Designing a minibinder for a Cu-Zn superoxide dismutase

A methionine, with its flexible, oily side chain, lies on a strand within this site on a Cu-Zn family superoxide dismutase from Robiginitomaculaceae. More methionines and several charged residues surround it.

Target: MAIHKLLPLSALIVLTACSGNSEPTNNKNNTAYIHEIISPTGDVLGSVSLKDLGMGGTSVMISVSGISEGQHAMHFHEVGKCEGPDFKSSGGHYNPDGRAHGKKVADGPHVGDMMNINVGADQKGEFMIVNERVSIHGDHDLPALFDADGTALILHEKADDYESQPSGAAGARIGCALIKP

Starting binder, 74 residues: MVIEELVKALASKDMGKEQKAGEVLLLYKILVENGVIDPKDIEEKKEYLKLIEKYLPEVFEEYKKAISYYILNN

That methionine is the target's M128, and the binder meets it with its second and fourth helices. All structures and outcomes here are computed, and none has been checked by experiment. Each design mutates the binder and is compared with the template, the best design so far.

What happens with Q19E, in helix 2? Prediction: the mutation is strongly beneficial, and this design becomes the template. The glutamate rests on the target's M115 just as the glutamine did, and binder L25 gains contact with target V130. The added negative charge may suit a region that includes target K103, although E19 forms no salt bridge.

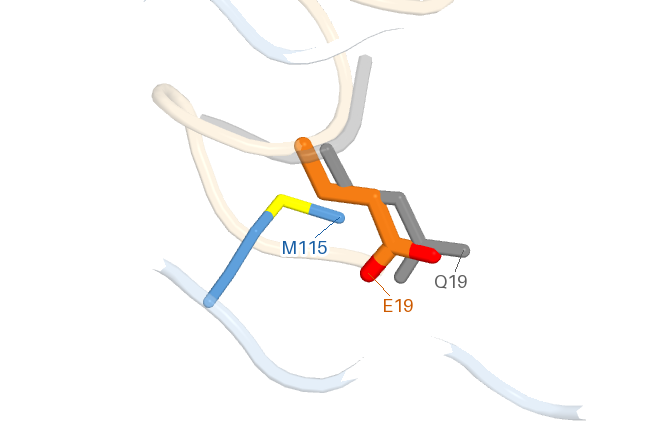
Q19E beside target M115, with the old side chain gray, the new one orange and target residues blue. Only one of the repeated predictions is pictured each time, with dashes for its possible hydrogen bonds; a bond that most other predictions lack is treated as absent in the text.

How does G22W, in helix 2, fare? Prediction: it is highly deleterious. The glycine only grazes target M128 and V130. Tryptophan lies against both, along with S59, V60, M61 and I129, but the binder docks differently, probably because the ring cannot fit the original arrangement.

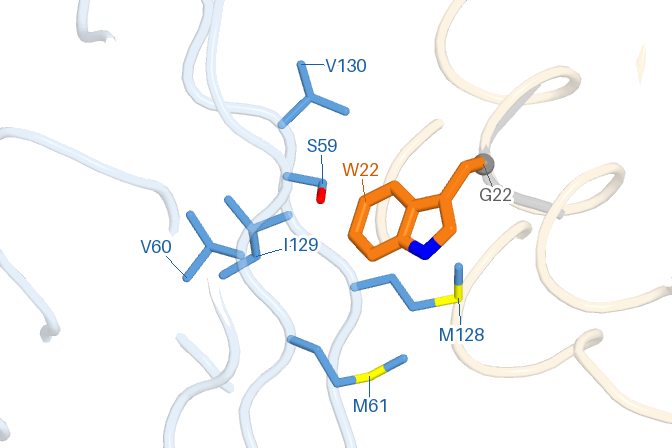
G22W with target S59, M61, M128 and V130, the old binder laid onto the new pose.

What about shortening residue 19 with E19D? Prediction: the effect is strongly deleterious. In a different pose, aspartate leaves target M115, hydrogen-bonds to N30 and forms a salt bridge with K51. Charge alone is evidently insufficient, and glutamate's extra carbon may be needed to lie against the methionine.

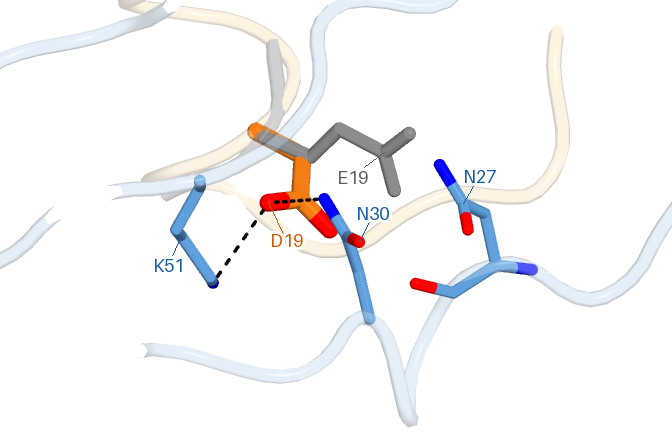
E19D with target N27, N30 and K51, the old binder laid onto the new pose.

What follows from A66Y in helix 4 and N74Q at the binder's tail? Prediction: the pair is very deleterious. The alanine sits against target G56, whereas tyrosine reaches L53, V130 and E132. Q74 keeps the hydrogen bond to target K51 and adds one to the N29 backbone. The pose shifts and binder Y63 loses target E132, perhaps through crowding, though neither mutation is tested alone.

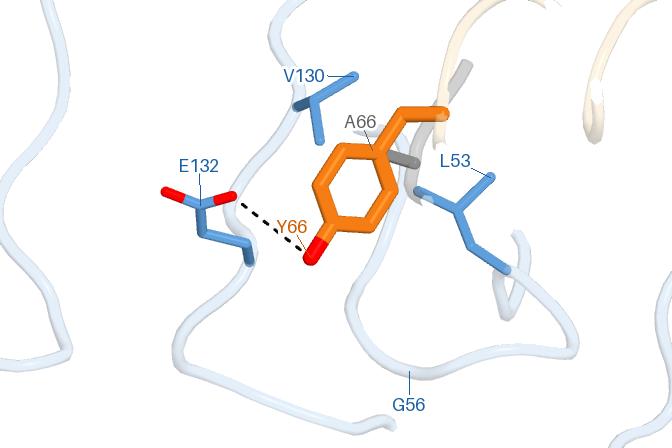
A66Y with target L53, G56, V130 and E132.

How do K65I and Y69S, both in helix 4, compare? Prediction: together they are strongly deleterious. Isoleucine retains the lysine's contact with target M55. Serine merely brushes target L53 and M55, where tyrosine covered N29, D52, L53 and G54, and the pose shifts. Losing the broad ring is a plausible cause, but K65I may contribute.

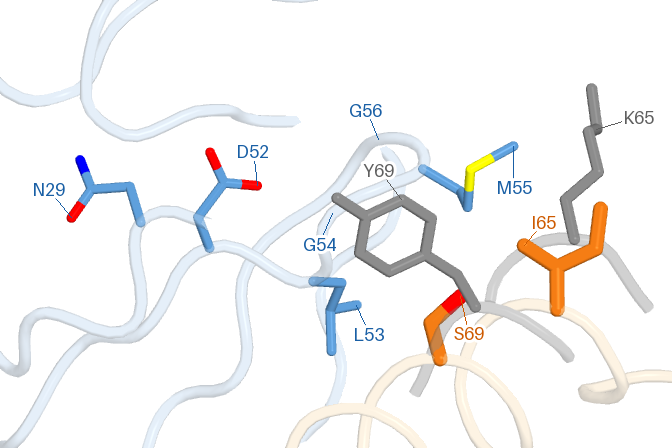
Y69S and K65I with target N29 and D52 through G56.

What does E18G do in helix 2? Prediction: it is severely deleterious. The glutamate pairs with target K103 and leans on M115. Glycine can do neither and tends to loosen helices, and no reliable pose emerges.

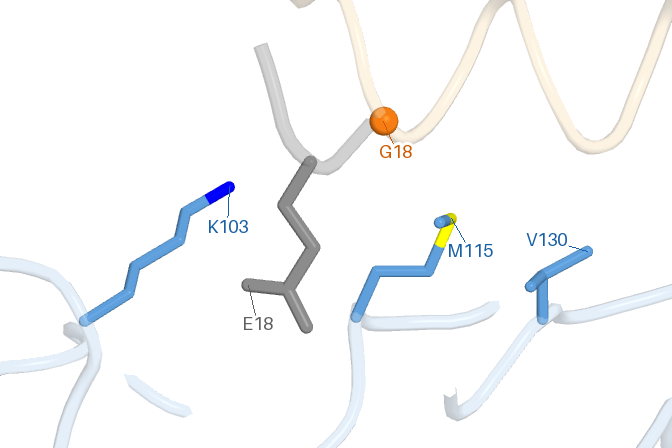
E18G with target K103, M115 and V130.

What if E19Q is combined with Y69F? Prediction: this design is highly deleterious. It has no dependable pose. Residue 19 loses its charge beside target M115, and the ring over target D52 to G54 loses its hydroxyl. Undoing Q19E is already expected to be costly, so the hydroxyl's value stays unclear.

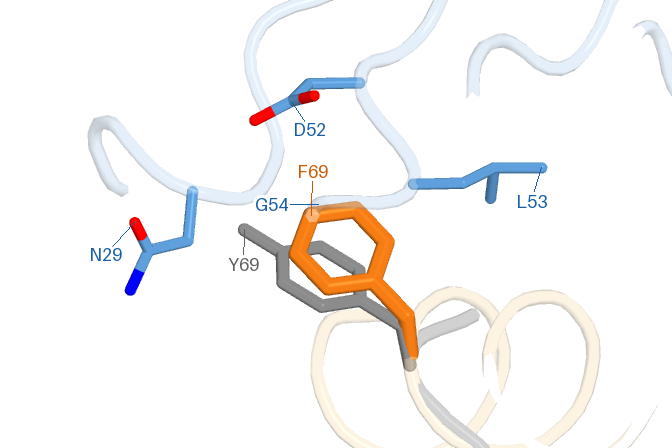
Y69F with target N29, D52, L53 and G54, the variant laid onto the earlier pose.

And E19P with K65Y? Prediction: the combination is strongly deleterious. The residues lying on target M115 and M55 are both replaced, and the binder's placement becomes uncertain. Proline removes a charge and may distort helix 2, but its effect cannot be separated from the tyrosine's.

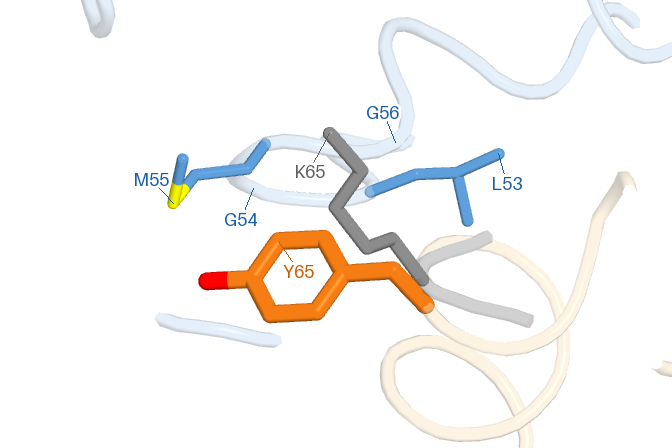
K65Y with target L53, G54, M55 and G56, the variant laid onto the earlier pose.

How does an aromatic ring fare in E18Y? Prediction: it is very deleterious. No trustworthy pose is found. Tyrosine could in principle cover target M115, but it cannot reproduce the salt bridge to K103.

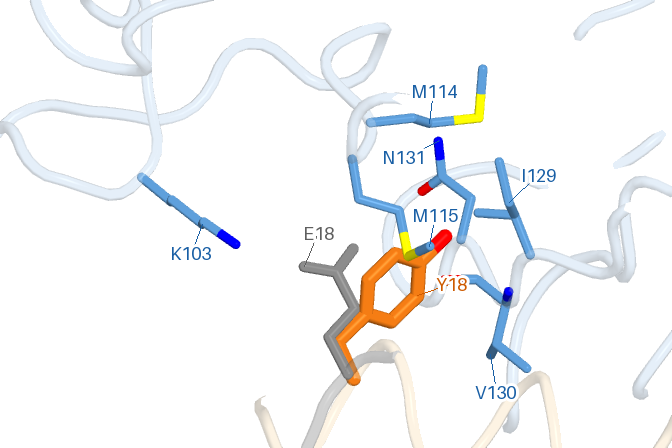
E18Y with target K103, M114, M115 and V130, the variant laid onto the earlier pose.

What comes of K29Y, in helix 2? Prediction: the mutation is strongly deleterious. Lysine lies along target M61, while tyrosine ends up on E132 in another pose. A flexible chain may fit the methionine better than a rigid ring, though the lost charge could also matter.

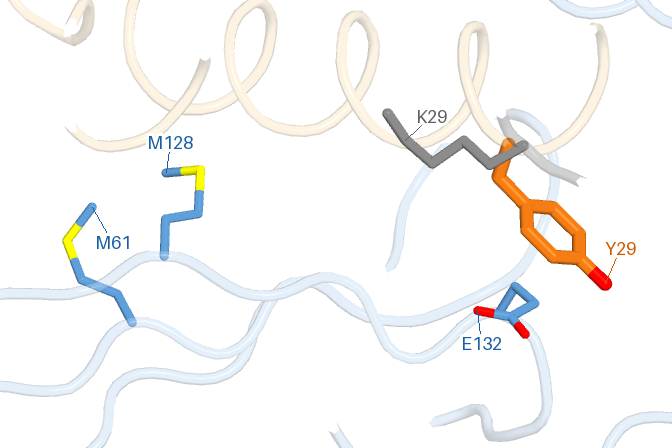
K29Y with target M61, M128 and E132.

What about swapping acid for amide with E18Q? Prediction: the swap is highly deleterious. Glutamine leaves target K103 and M115 as the binder relocates, hydrogen-bonding to S49 and S59 and touching K51. Since its shape is nearly that of glutamate, the charge is probably what counts.

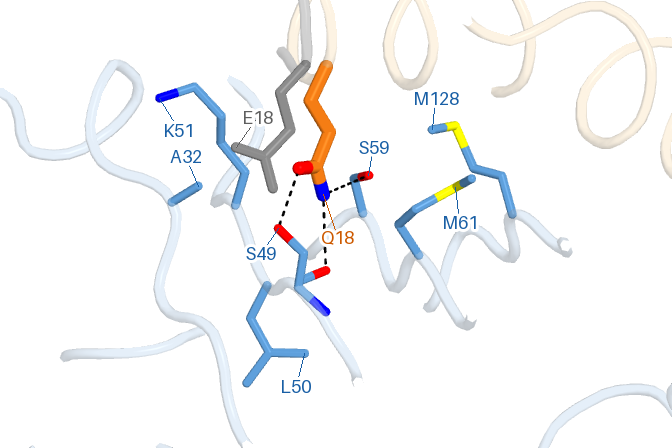
E18Q with target S49, K51 and S59, the old binder laid onto the new pose.

What does one methyl group do in G22A? Prediction: the result is strongly deleterious. Alanine meets target L53 in a changed pose, instead of skimming M128 and V130. Taken with tryptophan, this suggests that helix 2 passes too close to the target here for any side chain.

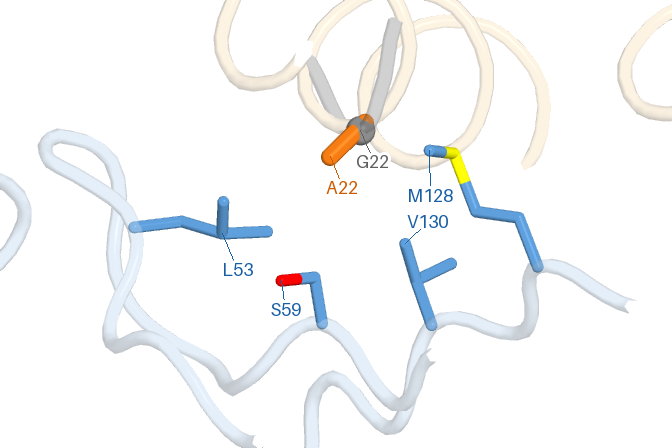
G22A with target L53, S59, M128 and V130, the old binder laid onto the new pose.

How does E18R fare alongside K65N? Prediction: the two are very deleterious. The binder docks differently, with arginine hydrogen-bonding to target S49 and S59 and touching K51, M61 and M128. N65 gives up target M55. Repulsion between arginine and target K103 would fit the other results at position 18, although the mutations share the outcome.

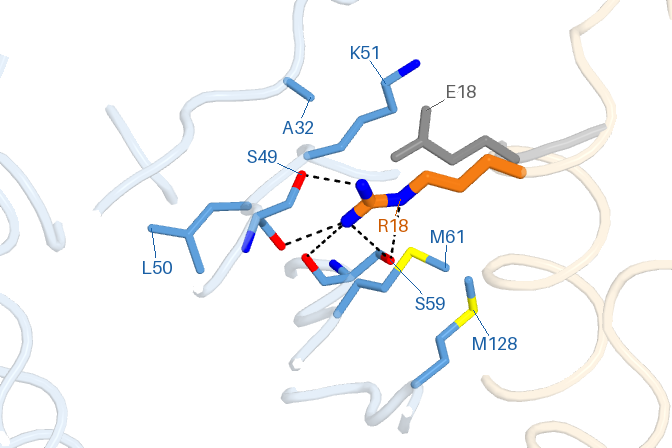
E18R with target S49, K51, S59, M61 and M128, the old binder laid onto the new pose.

What happens with P39S in a loop and S68I in helix 4? Prediction: the pair is beneficial, and this design becomes the template. The proline just grazes target P24, and S39, S68 and I68 make no lasting target contact. The pose shifts, and binder L25 loses target V130. These contacts do not explain the gain, and neither mutation can be credited alone.

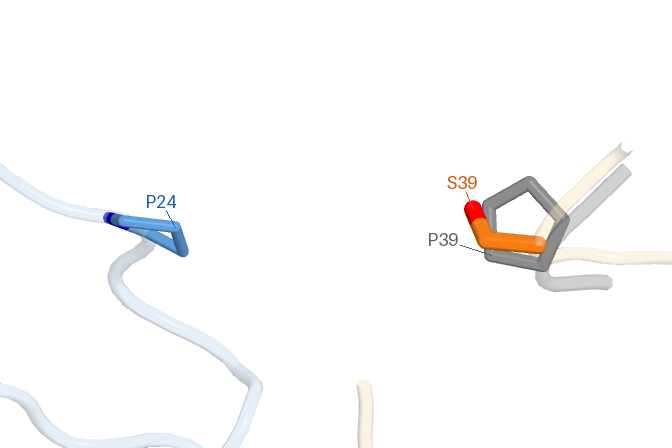
P39S with target P24.

What about E19Q together with K65D? Prediction: they are strongly deleterious. The pose shifts, and neither new residue stays against the target, so their contacts with M115 and M55 disappear. Reversing Q19E may account for much of this, and a short acid seems a poor partner for methionine.

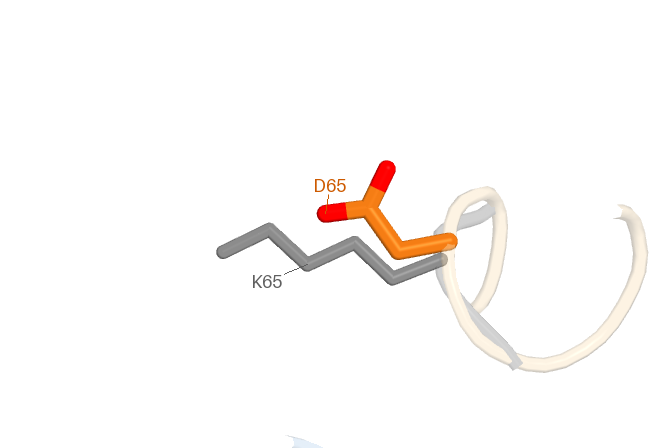
K65D, with the old binder laid onto the new pose and no target residue close enough to draw.

How do L25G in helix 2 and Y63R in helix 4 turn out? Prediction: this design is highly deleterious. Leucine's nonpolar packing on target M128 dwindles to a faint touch of M128 and V130. In the altered pose, arginine lies on target M61, where tyrosine had rested on E132. Either loss could be responsible.

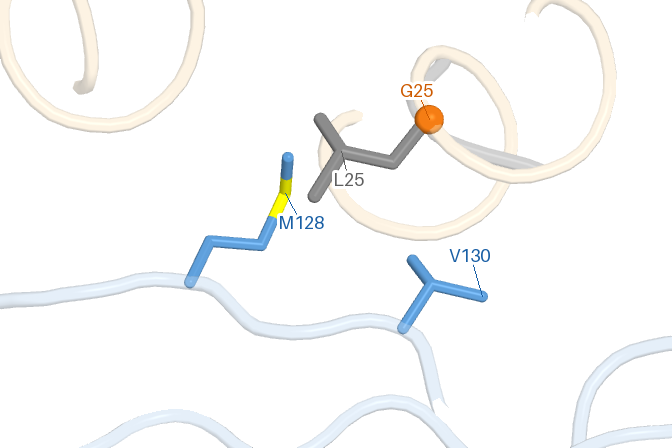
L25G with target M128 and V130, the old binder laid onto the new pose.

The best design carries Q19E, P39S and S68I. It is predicted to be far better than the start, with a confidently modelled interface.

Final binder: MVIEELVKALASKDMGKEEKAGEVLLLYKILVENGVIDSKDIEEKKEYLKLIEKYLPEVFEEYKKAIIYYILNN

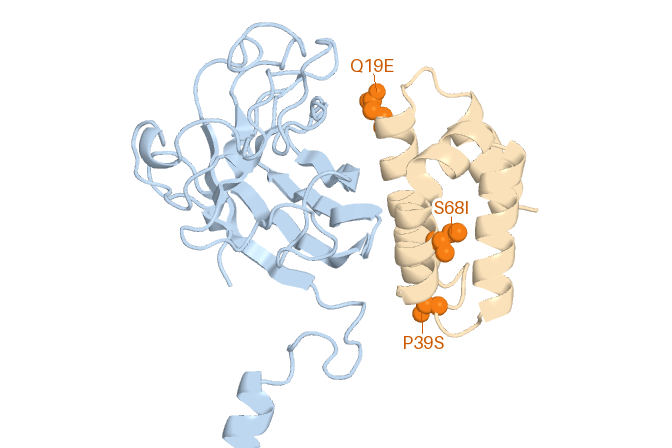
The whole final complex, with the target pale blue, the binder pale orange and side chains that differ from the start as orange spheres.

The predictions favor glutamates at binder positions 18 and 19, both lying on target M115, with E18 also pairing with K103. They favor glycine at 22, facing target M128 and V130, and lysine over tyrosine at 29, against target M61.

Other binder preferences are less certain because they come from paired mutations: nonpolar L25 on target M128, aromatic Y63 on E132, long K65 on M55, small A66 at G56, broad Y69 over D52 to G54, and N74 hydrogen-bonding to K51. S39 and I68 are favored as a pair. Binder L26 on target M61, Y70 on L53 and M128, and N73 on N29 complete the interface but are never varied.

The predictions argue against removing either acidic charge, shortening residue 19, adding bulk at 22, or trading the established pose for new contacts elsewhere on the target.